User: The target is rhythmically expressed gene 2 protein-like, from Schistocerca.

Target sequence: MLKKQFCDQLFFVEVYVGRAMHRFRLVTFDVIGTLLNFRTPPPTFYSEAASLFGIKAQPSNIASVFLSEYEKQSSLHPNFGQQTGIGWKKWWNQLVVEVLEKATNSQYSRTKYDSVAEYLITAYKDGEQYNVADGAQDLLSYLQQTNTILGIISNYDERLHCVLNSLDLNKYFNFVLTSYEAGIEKPSTKIFEKALDLAMKIDSNVSPTCALHIGDKIETDYQGATKAQWKCALLKKNKDELLIKRLQKDGVLTNYVFNDLSELKARLPHI

Starting nanobody, numbered sequentially along the chain: QVQLQESGGGLVQPGGSLRLSCAASGTISRYSTMGWYRQAPGKERELVASISVLGSAYYAESVEGRFTISRDNVKNTLYLQMNSLKPEDTAMYYCRDNFSRSWGQGTQVTVSS

Here is the predicted structure of the unmutated complex.
């Protein structure tokens, strides 16, 4: 009773004296689709960037080849090139160049394609390329006020630190765990175990039973966290009866499905 | 547990330079950020600069080009080189470790003619 339930009981005592009660000592977030969204859809932004260097590339052509090229690059160089050692910057340069070449039938010089890739790699360090999801700052402030350990777990490269700083969000997180820096990707339980180990250095009583992961993807977020014996809050925009029934068939606990971060904040004490 | 100890503050004339240091004792996470904040009398504490373990730095617009944040990961020491100082830079400067949410005690910087 004392050791494993201790984080729940001590945490509830602190919350009871001045704040709304919730039971999670550790809360982690995915980023894209959860805390942030792209301000401009990437195929459109690629097209805009290409035009700066004299390349005419239709967003639809970019979109039509992007997924297959991303999958090919990930197969050759997993985790943004972490394992093969090419590094995330060269990983993205190769991907962007290949996508733009295919989208334009290779009709421009390699120098122009390289210039667009360098521009895009730099541009995505800046928070101006993103919107903060509605309710994100309110939820983060609430969780900080309840002395909750906050982290990020994201399949992402090192630029995430710059993005979070430029959006004034990095200050909320005790740690930012990117797959590139950790050498481990979601949905592997090992990245959730790494996050738990980090949290235990702050509070040795943290366990999977008081850990919540918040994300929008069934495989990488929900199933990954659940396999690590954490709870997962799954964000699904425009949830309706039909979507809920499909999620139930996939084994998702429906009281852990939320339309947005504002609904999650309101319901957090009840889950 | 991380304990943070700042040093290097003082009185300096406009246009002068100072170098702040923040010695960290205890465990520092490679997955977190350290930063310098400042607070002038009657104002909110504001981020001046931050840096990740891998050396990615961020600067507030008001100090970009004049201040340089750096980190010695072997010595667990955070630095802020402040050049071209202005009276508006007068504040108590605090070191912060995001991992532990720990603050240093602060060091006073006063820029006055």
């Amino acid at each position: 009773m004392l050791k494993k339930q201790f984080c729940d009981q001590l945490f509830f005592v602190e919350v009871y004296v001045g704040r709304a009660m919730h039971r999670f000592r550790l809360v982690t977030f995915d980023v894209i689709g959860t805390l942030l969204n792209f301000r401009t859809p990437p195929p459109t932004f690629y097209s805009e960037a290409a035009s700066l260097f004299g390349i005419k590339a239709q967003p639809s052509n970019i979109a039509s080849v992007f997924l297959s090229e991303y999958e090919k690059q990930s197969s050759l160089h997993p985790n943004f090139g972490q394992q093969t050692g090419i590094g995330w910057k060269k990983w993205w340069n190769q991907l962007v160049v290949e996508v733009l070449e295919k989208a334009t039938n290779s009709q421009y010089s390699r120098t122009k394609y390289d210039s667009v890739a360098e521009y895009l790699i730099t541009a995505y360090k800046d928070g101006e390329q993103y919107n903060v999801a509605d309710g994100a700052q309110d939820l983060l402030s609430y969780l900080q006020q309840t002395n909750t350990i906050l982290g990020i777990i994201s399949n992402y490269d090192e630029r995430l630190h710059c993005v979070l700083n430029s959006l004034d969000l990095n200050k909320y997180f005790n740690f930012v765990l990117t797959s590139y820096e950790a050498g481990i990707e979601k949905p592997s339980t090992k990245i959730f175990e790494k996050a738990l180990d980090l949290a235990m250095k702050i509070d040795s009583n943290v366990s999977p039973t008081c850990a919540l992961h918040i994300g929008d993807k069934i495989e990488t977020d929900y199933q990954g966290a659940t396999k690590a014996q954490w709870k997962c809050a799954l964000l699904k925009k425009n949830k309706d009866e039909l979507l809920i029934k499909r999620l139930q068939k996939d084994g998702v606990l429906t009281n852990y499905v939320f339309n947005d971060l504002s609904e999650l904040k309101a319901r957090l004490p009840h889950i | 547990q991380v304990q943070l100890q700042e040093s290097g503050g003082g009185l300096v004339q406009p246009g002068g330079s100072l170098r702040l240091s923040c010695a960290a004792s205890g465990t520092i996470s490679r997955y977190s950020t350290m930063g310098w904040y400042r607070q002038a009398p009657g104002k909110e504490r504001e981020l001046v600069a931050s840096i990740s373990v891998l050396g990615s730095a961020y600067y507030a617009e008001s100090v970009e080009g004049r201040f340089t944040i750096s980190r010695d990961n072997v010595k667990n020491t955070l630095y802020l080189q402040m050049n071209s100082l202005k009276p508006e830079d007068t504040a108590m400067y605090y070191c912060r470790d995001n991992f532990s949410r720990s603050w240093g005690q602060g060091t006073q910087v006063t820029v006055s003619s």

Advisor: Every structure and binding outcome discussed here is a computational prediction, not a measurement.

User: What does Y58→W do in the binder's CDR2?

Advisor: Predicted affinity increases, and this candidate becomes the current lead. The tyrosine rests against N165 and S166 on a target helix. Tryptophan keeps that contact and also reaches C162, a turn earlier, so its broader ring probably helps by covering more of the helix surface.

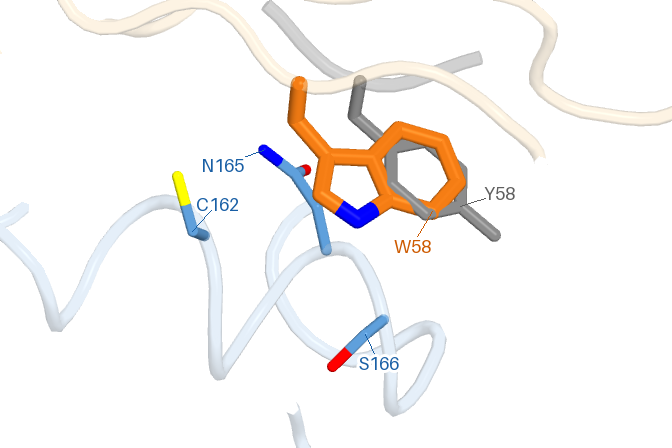
Y58→W beside target C162, N165 and S166, with the old side chain in gray, the new one in orange and target residues in blue. Dashes in these pictures mark polar contacts in a single prediction; the text counts only contacts that most of the models share.

User: What about Y31→L in CDR1?

Advisor: Predicted affinity decreases sharply, so Y31 stays. In the current lead, it lies against target L177, E181, K194 and L198, and its backbone hydrogen-bonds to that of V176. Leucine only grazes L198 and K201. Binder N98 gains a hydrogen bond to target N170, but binder S32 loses its bond to the backbone of N174. Leucine is hydrophobic, yet it seems unable to replace the reach and flat face of the aromatic ring.

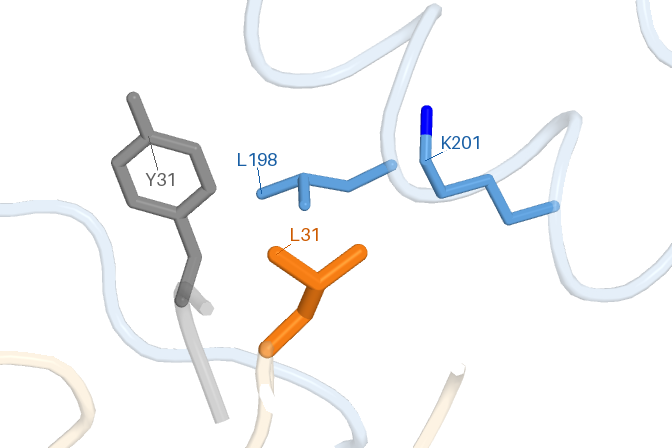
Y31→L near target L198 and K201, with the old binder laid onto the new pose.

User: How does S56→G fare in CDR2?

Advisor: It decreases predicted affinity and is set aside. Serine makes only a glancing contact with target E158, and glycine has no lasting contact at all. So small a loss hardly explains the result, though glycine may also make the loop more flexible and costlier to hold in place.

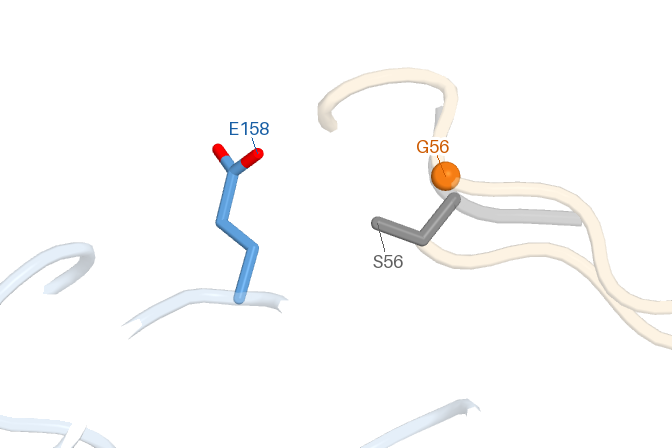
S56→G near target E158.

User: And T33→D, in CDR1?

Advisor: Predicted affinity decreases, and the current lead keeps T33. Threonine hydrogen-bonds to target N170. With aspartate, the binder shifts on the target: D33 sits against N174 and F175 and hydrogen-bonds to the backbones of N174 and V176. Binder Y31 gives up V176, L177 and E181 for K201, while binder V53 meets F175 and L54 meets L177. The new arrangement appears less favorable overall, but with so much moving, no single contact can be blamed.

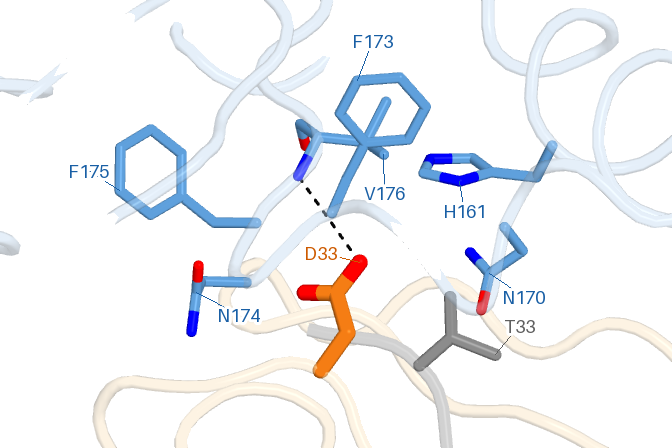
T33→D with target H161, N170 and the stretch from F173 to V176.

User: What happens with W58→N?

Advisor: There is a large decrease in predicted affinity, so the tryptophan remains. Its ring covers target C162, N165 and S166, whereas asparagine just brushes H161, C162 and N165. Binder Y31 also loses touch with target E181. Although this patch is partly polar, it seems to reward broad ring contact more than a small amide that could form hydrogen bonds.

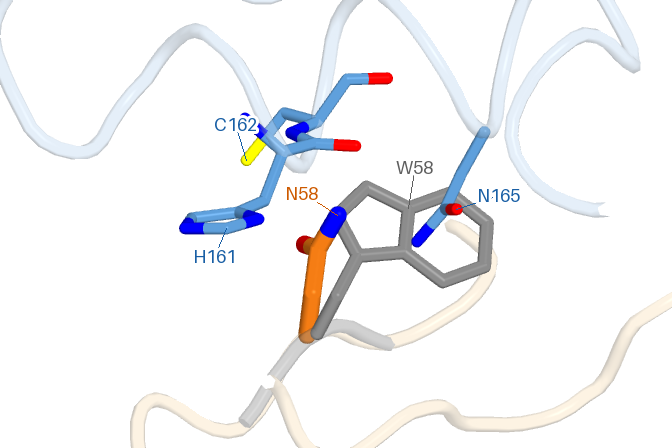
W58→N near target H161, C162 and N165, with the old binder laid onto the new pose.

User: What does S56→L give?

Advisor: Predicted affinity decreases with this candidate, and it is not carried forward. Where serine skims target E158, leucine presses against both E158 and C162. Binder L54 also reaches E158, and binder F99 gains a backbone-to-backbone hydrogen bond with N174. These added contacts do not account for a decrease. Possibly leucine fits awkwardly, or shields the charged glutamate from water at too high a cost.

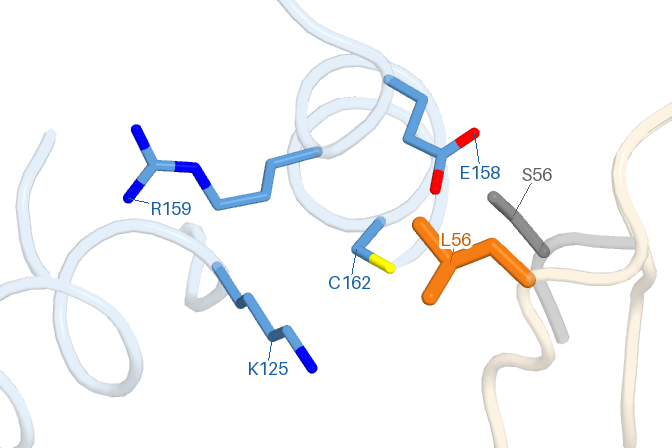
S56→L with target K125, E158, R159 and C162.

User: And S56→Y at the same position?

Advisor: This edit also decreases predicted affinity, leaving the current lead as it is. Tyrosine replaces serine's faint contact with close packing and a hydrogen bond to target E158. That looks attractive, but an exposed hydrogen bond often gains little over bonding with water. As with leucine, the side chain may be too bulky for the site.

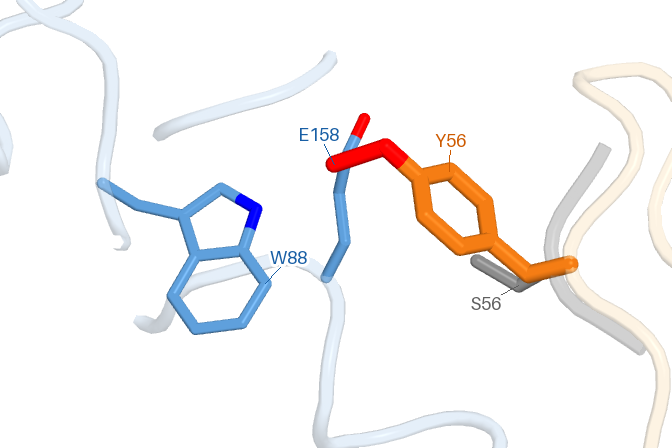
S56→Y with target W88 and E158.

User: How about S29→N in CDR1?

Advisor: Predicted affinity is essentially unchanged, and S29 is kept. Serine lightly touches target L198, and asparagine is similarly loose against L198 and K201. Elsewhere, binder V53 gains contact with E181 and F99 gains a backbone-to-backbone bond with N174. Binder Y31 loses its V176 bond and E181 contact, and S32 loses its N174 bond. These changes may offset one another, with position 29 itself contributing little.

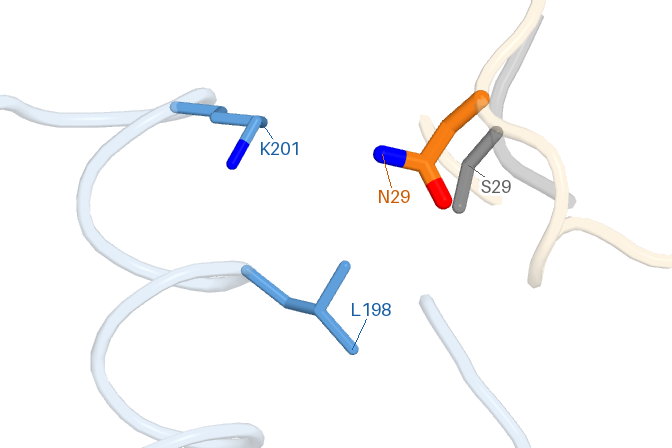
S29→N near target L198 and K201.

User: What is the effect of S50→D in CDR2?

Advisor: A decrease in predicted affinity, so serine stays. Both side chains hydrogen-bond to target N165, so the contacts alone do not explain the difference. One likely cost is charge: aspartate is harder to remove from water than serine, and a neutral asparagine offers no opposite charge in return.

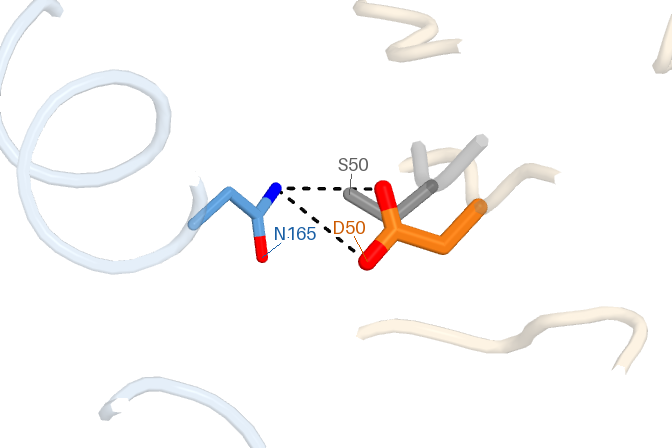
S50→D beside target N165.

User: What does F99→M do in CDR3?

Advisor: Predicted affinity increases, making this candidate the current lead, with W58 and M99. Like phenylalanine, methionine lies against L198, K201 and I202 on a target helix, and its backbone hydrogen-bonds to N174. The surrounding contacts change: binder I28 now meets I202, and Y31 settles against K201 while losing L177, E181 and its backbone bond with V176. The flexible methionine may fit this largely hydrophobic patch better and let CDR1 nestle alongside it.

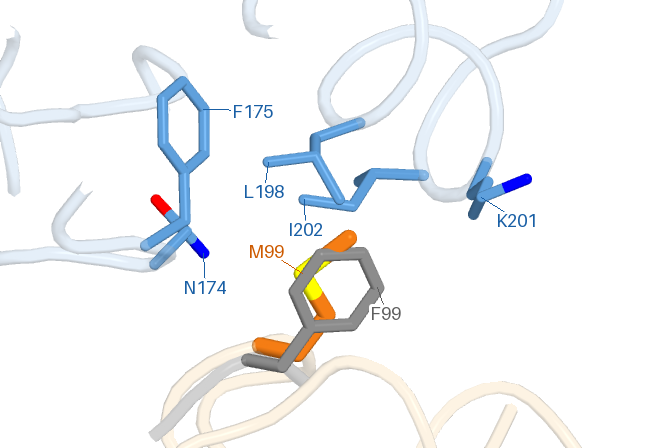
F99→M with target N174, F175, L198, K201 and I202.

User: How does W58→F compare?

Advisor: Predicted affinity holds about steady, and the current lead retains W58. Phenylalanine covers the same target residues, C162, N165 and S166. This suggests that an aromatic face matters more than tryptophan's particular size or its ring nitrogen. Tyrosine's poorer showing may therefore reflect its hydroxyl or ring placement rather than size alone, although it was compared before M99 was present.

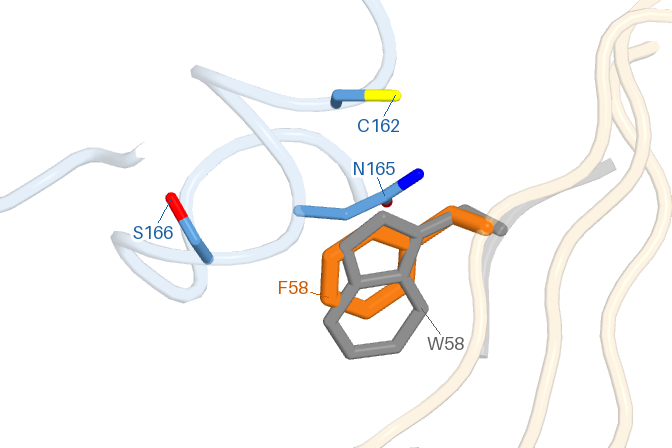
W58→F beside target C162, N165 and S166.

User: What about I28→E in CDR1?

Advisor: Predicted affinity decreases steeply, and I28 is retained. Isoleucine makes a hydrophobic contact with target I202. Glutamate loses it and only grazes K201, forming no salt bridge despite their opposite charges. Binder W58 also loses contact with target S166. The likely lesson is that a nearby lysine does not make a hydrophobic patch suitable for an acid.

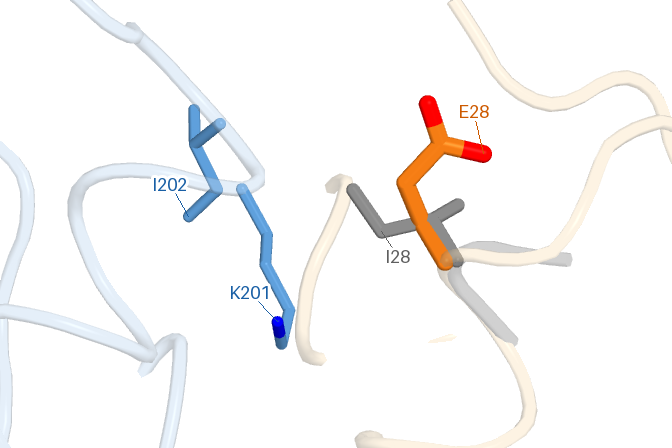
I28→E near target K201 and I202.

User: What comes of S56→V?

Advisor: It increases predicted affinity, and V56 joins W58 and M99 in the current lead. Serine hardly reaches target E158, while valine sits against both E158 and H161. Binder S50 also regains its hydrogen bond to target N165. A compact, branched side chain plausibly fills the space that glycine leaves empty, without the bulk of leucine or tyrosine. Those three were tried with F99 still in place, however, so the comparison is not exact.

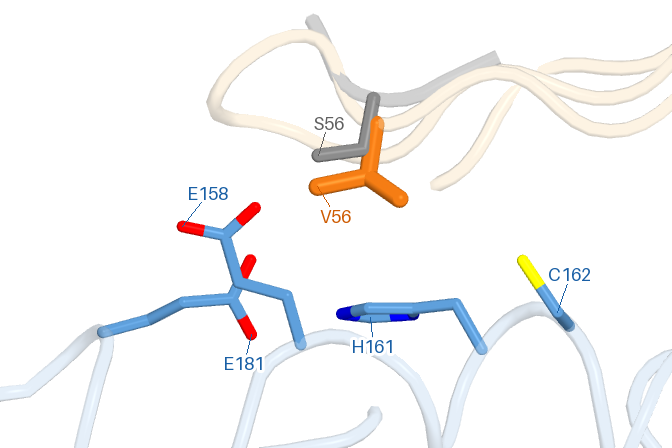
S56→V with target E158, H161, C162 and E181.

User: What does T33→D do in this current lead?

Advisor: This time predicted affinity stays about the same, and the edit is not adopted. Here threonine only skims target H161 and N170, and aspartate hydrogen-bonds to both. Binder N98 adds hydrogen bonds to N170 and N174, and M99 comes against N174. The cost of partly burying a charge may cancel these gains. Since the same edit earlier shifted the binder and lowered predicted affinity, its effect seems to depend on the surrounding residues.

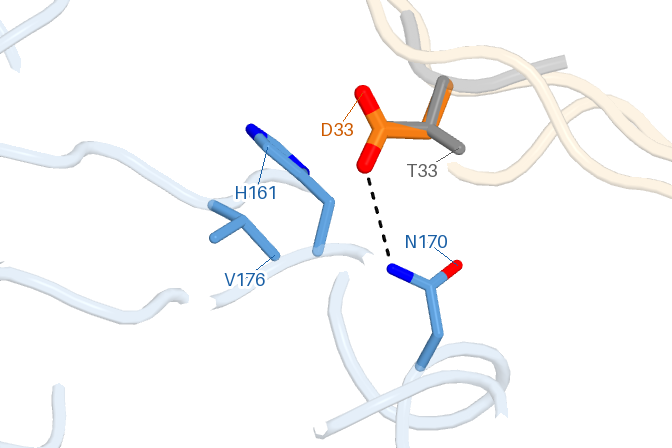
T33→D with target H161, N170 and V176.

User: Which design is best overall?

Advisor: It is the one carrying S56→V/Y58→W/F99→M. Its predicted affinity is much higher than that of the starting nanobody, and its interface is modelled with confidence.

Final sequence: QVQLQESGGGLVQPGGSLRLSCAASGTISRYSTMGWYRQAPGKERELVASISVLGVAWYAESVEGRFTISRDNVKNTLYLQMNSLKPEDTAMYYCRDNMSRSWGQGTQVTVSS

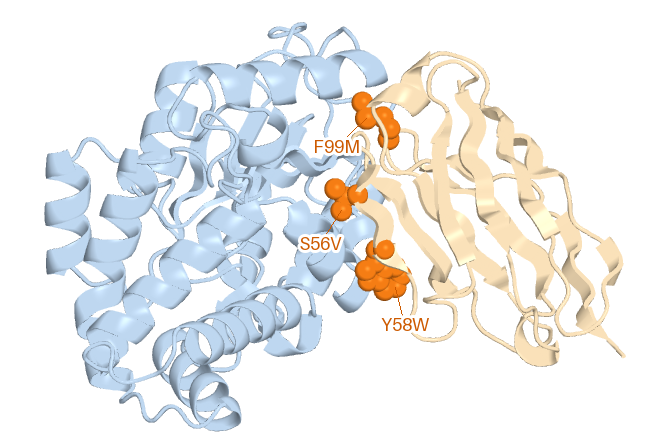
The whole final complex, with the target in pale blue, the binder in pale orange and side chains that differ from the start as orange spheres.

User: What does this target want from a binder?

Advisor: The predictions favor well-fitted packing on two helical patches. Along the target helix from E158 to S166, they favor tryptophan or phenylalanine at binder position 58, compact valine at 56 and neutral serine at 50, bonded to N165. Binder L47 and S52 also contact this helix, with L54 against target E181. At the patch formed by target L198, K201 and I202, they favor hydrophobic isoleucine at binder position 28, aromatic tyrosine at 31 and flexible methionine at 99.

Between the patches, CDR3 supplies hydrogen bonds: R96 to the target backbone at K171, N98 to the backbone at N170, and R101 to N174 and the backbone at T148. These binder residues were never varied, so their importance is inferred from the model alone.

The predictions disfavor leucine at binder position 31, asparagine at 58, and glycine, leucine or tyrosine at 56. Acids lower predicted affinity at 28 and 50, and aspartate is at best neutral at 33. Throughout, they favor a side chain that suits its site in shape and polarity over one that merely adds contacts.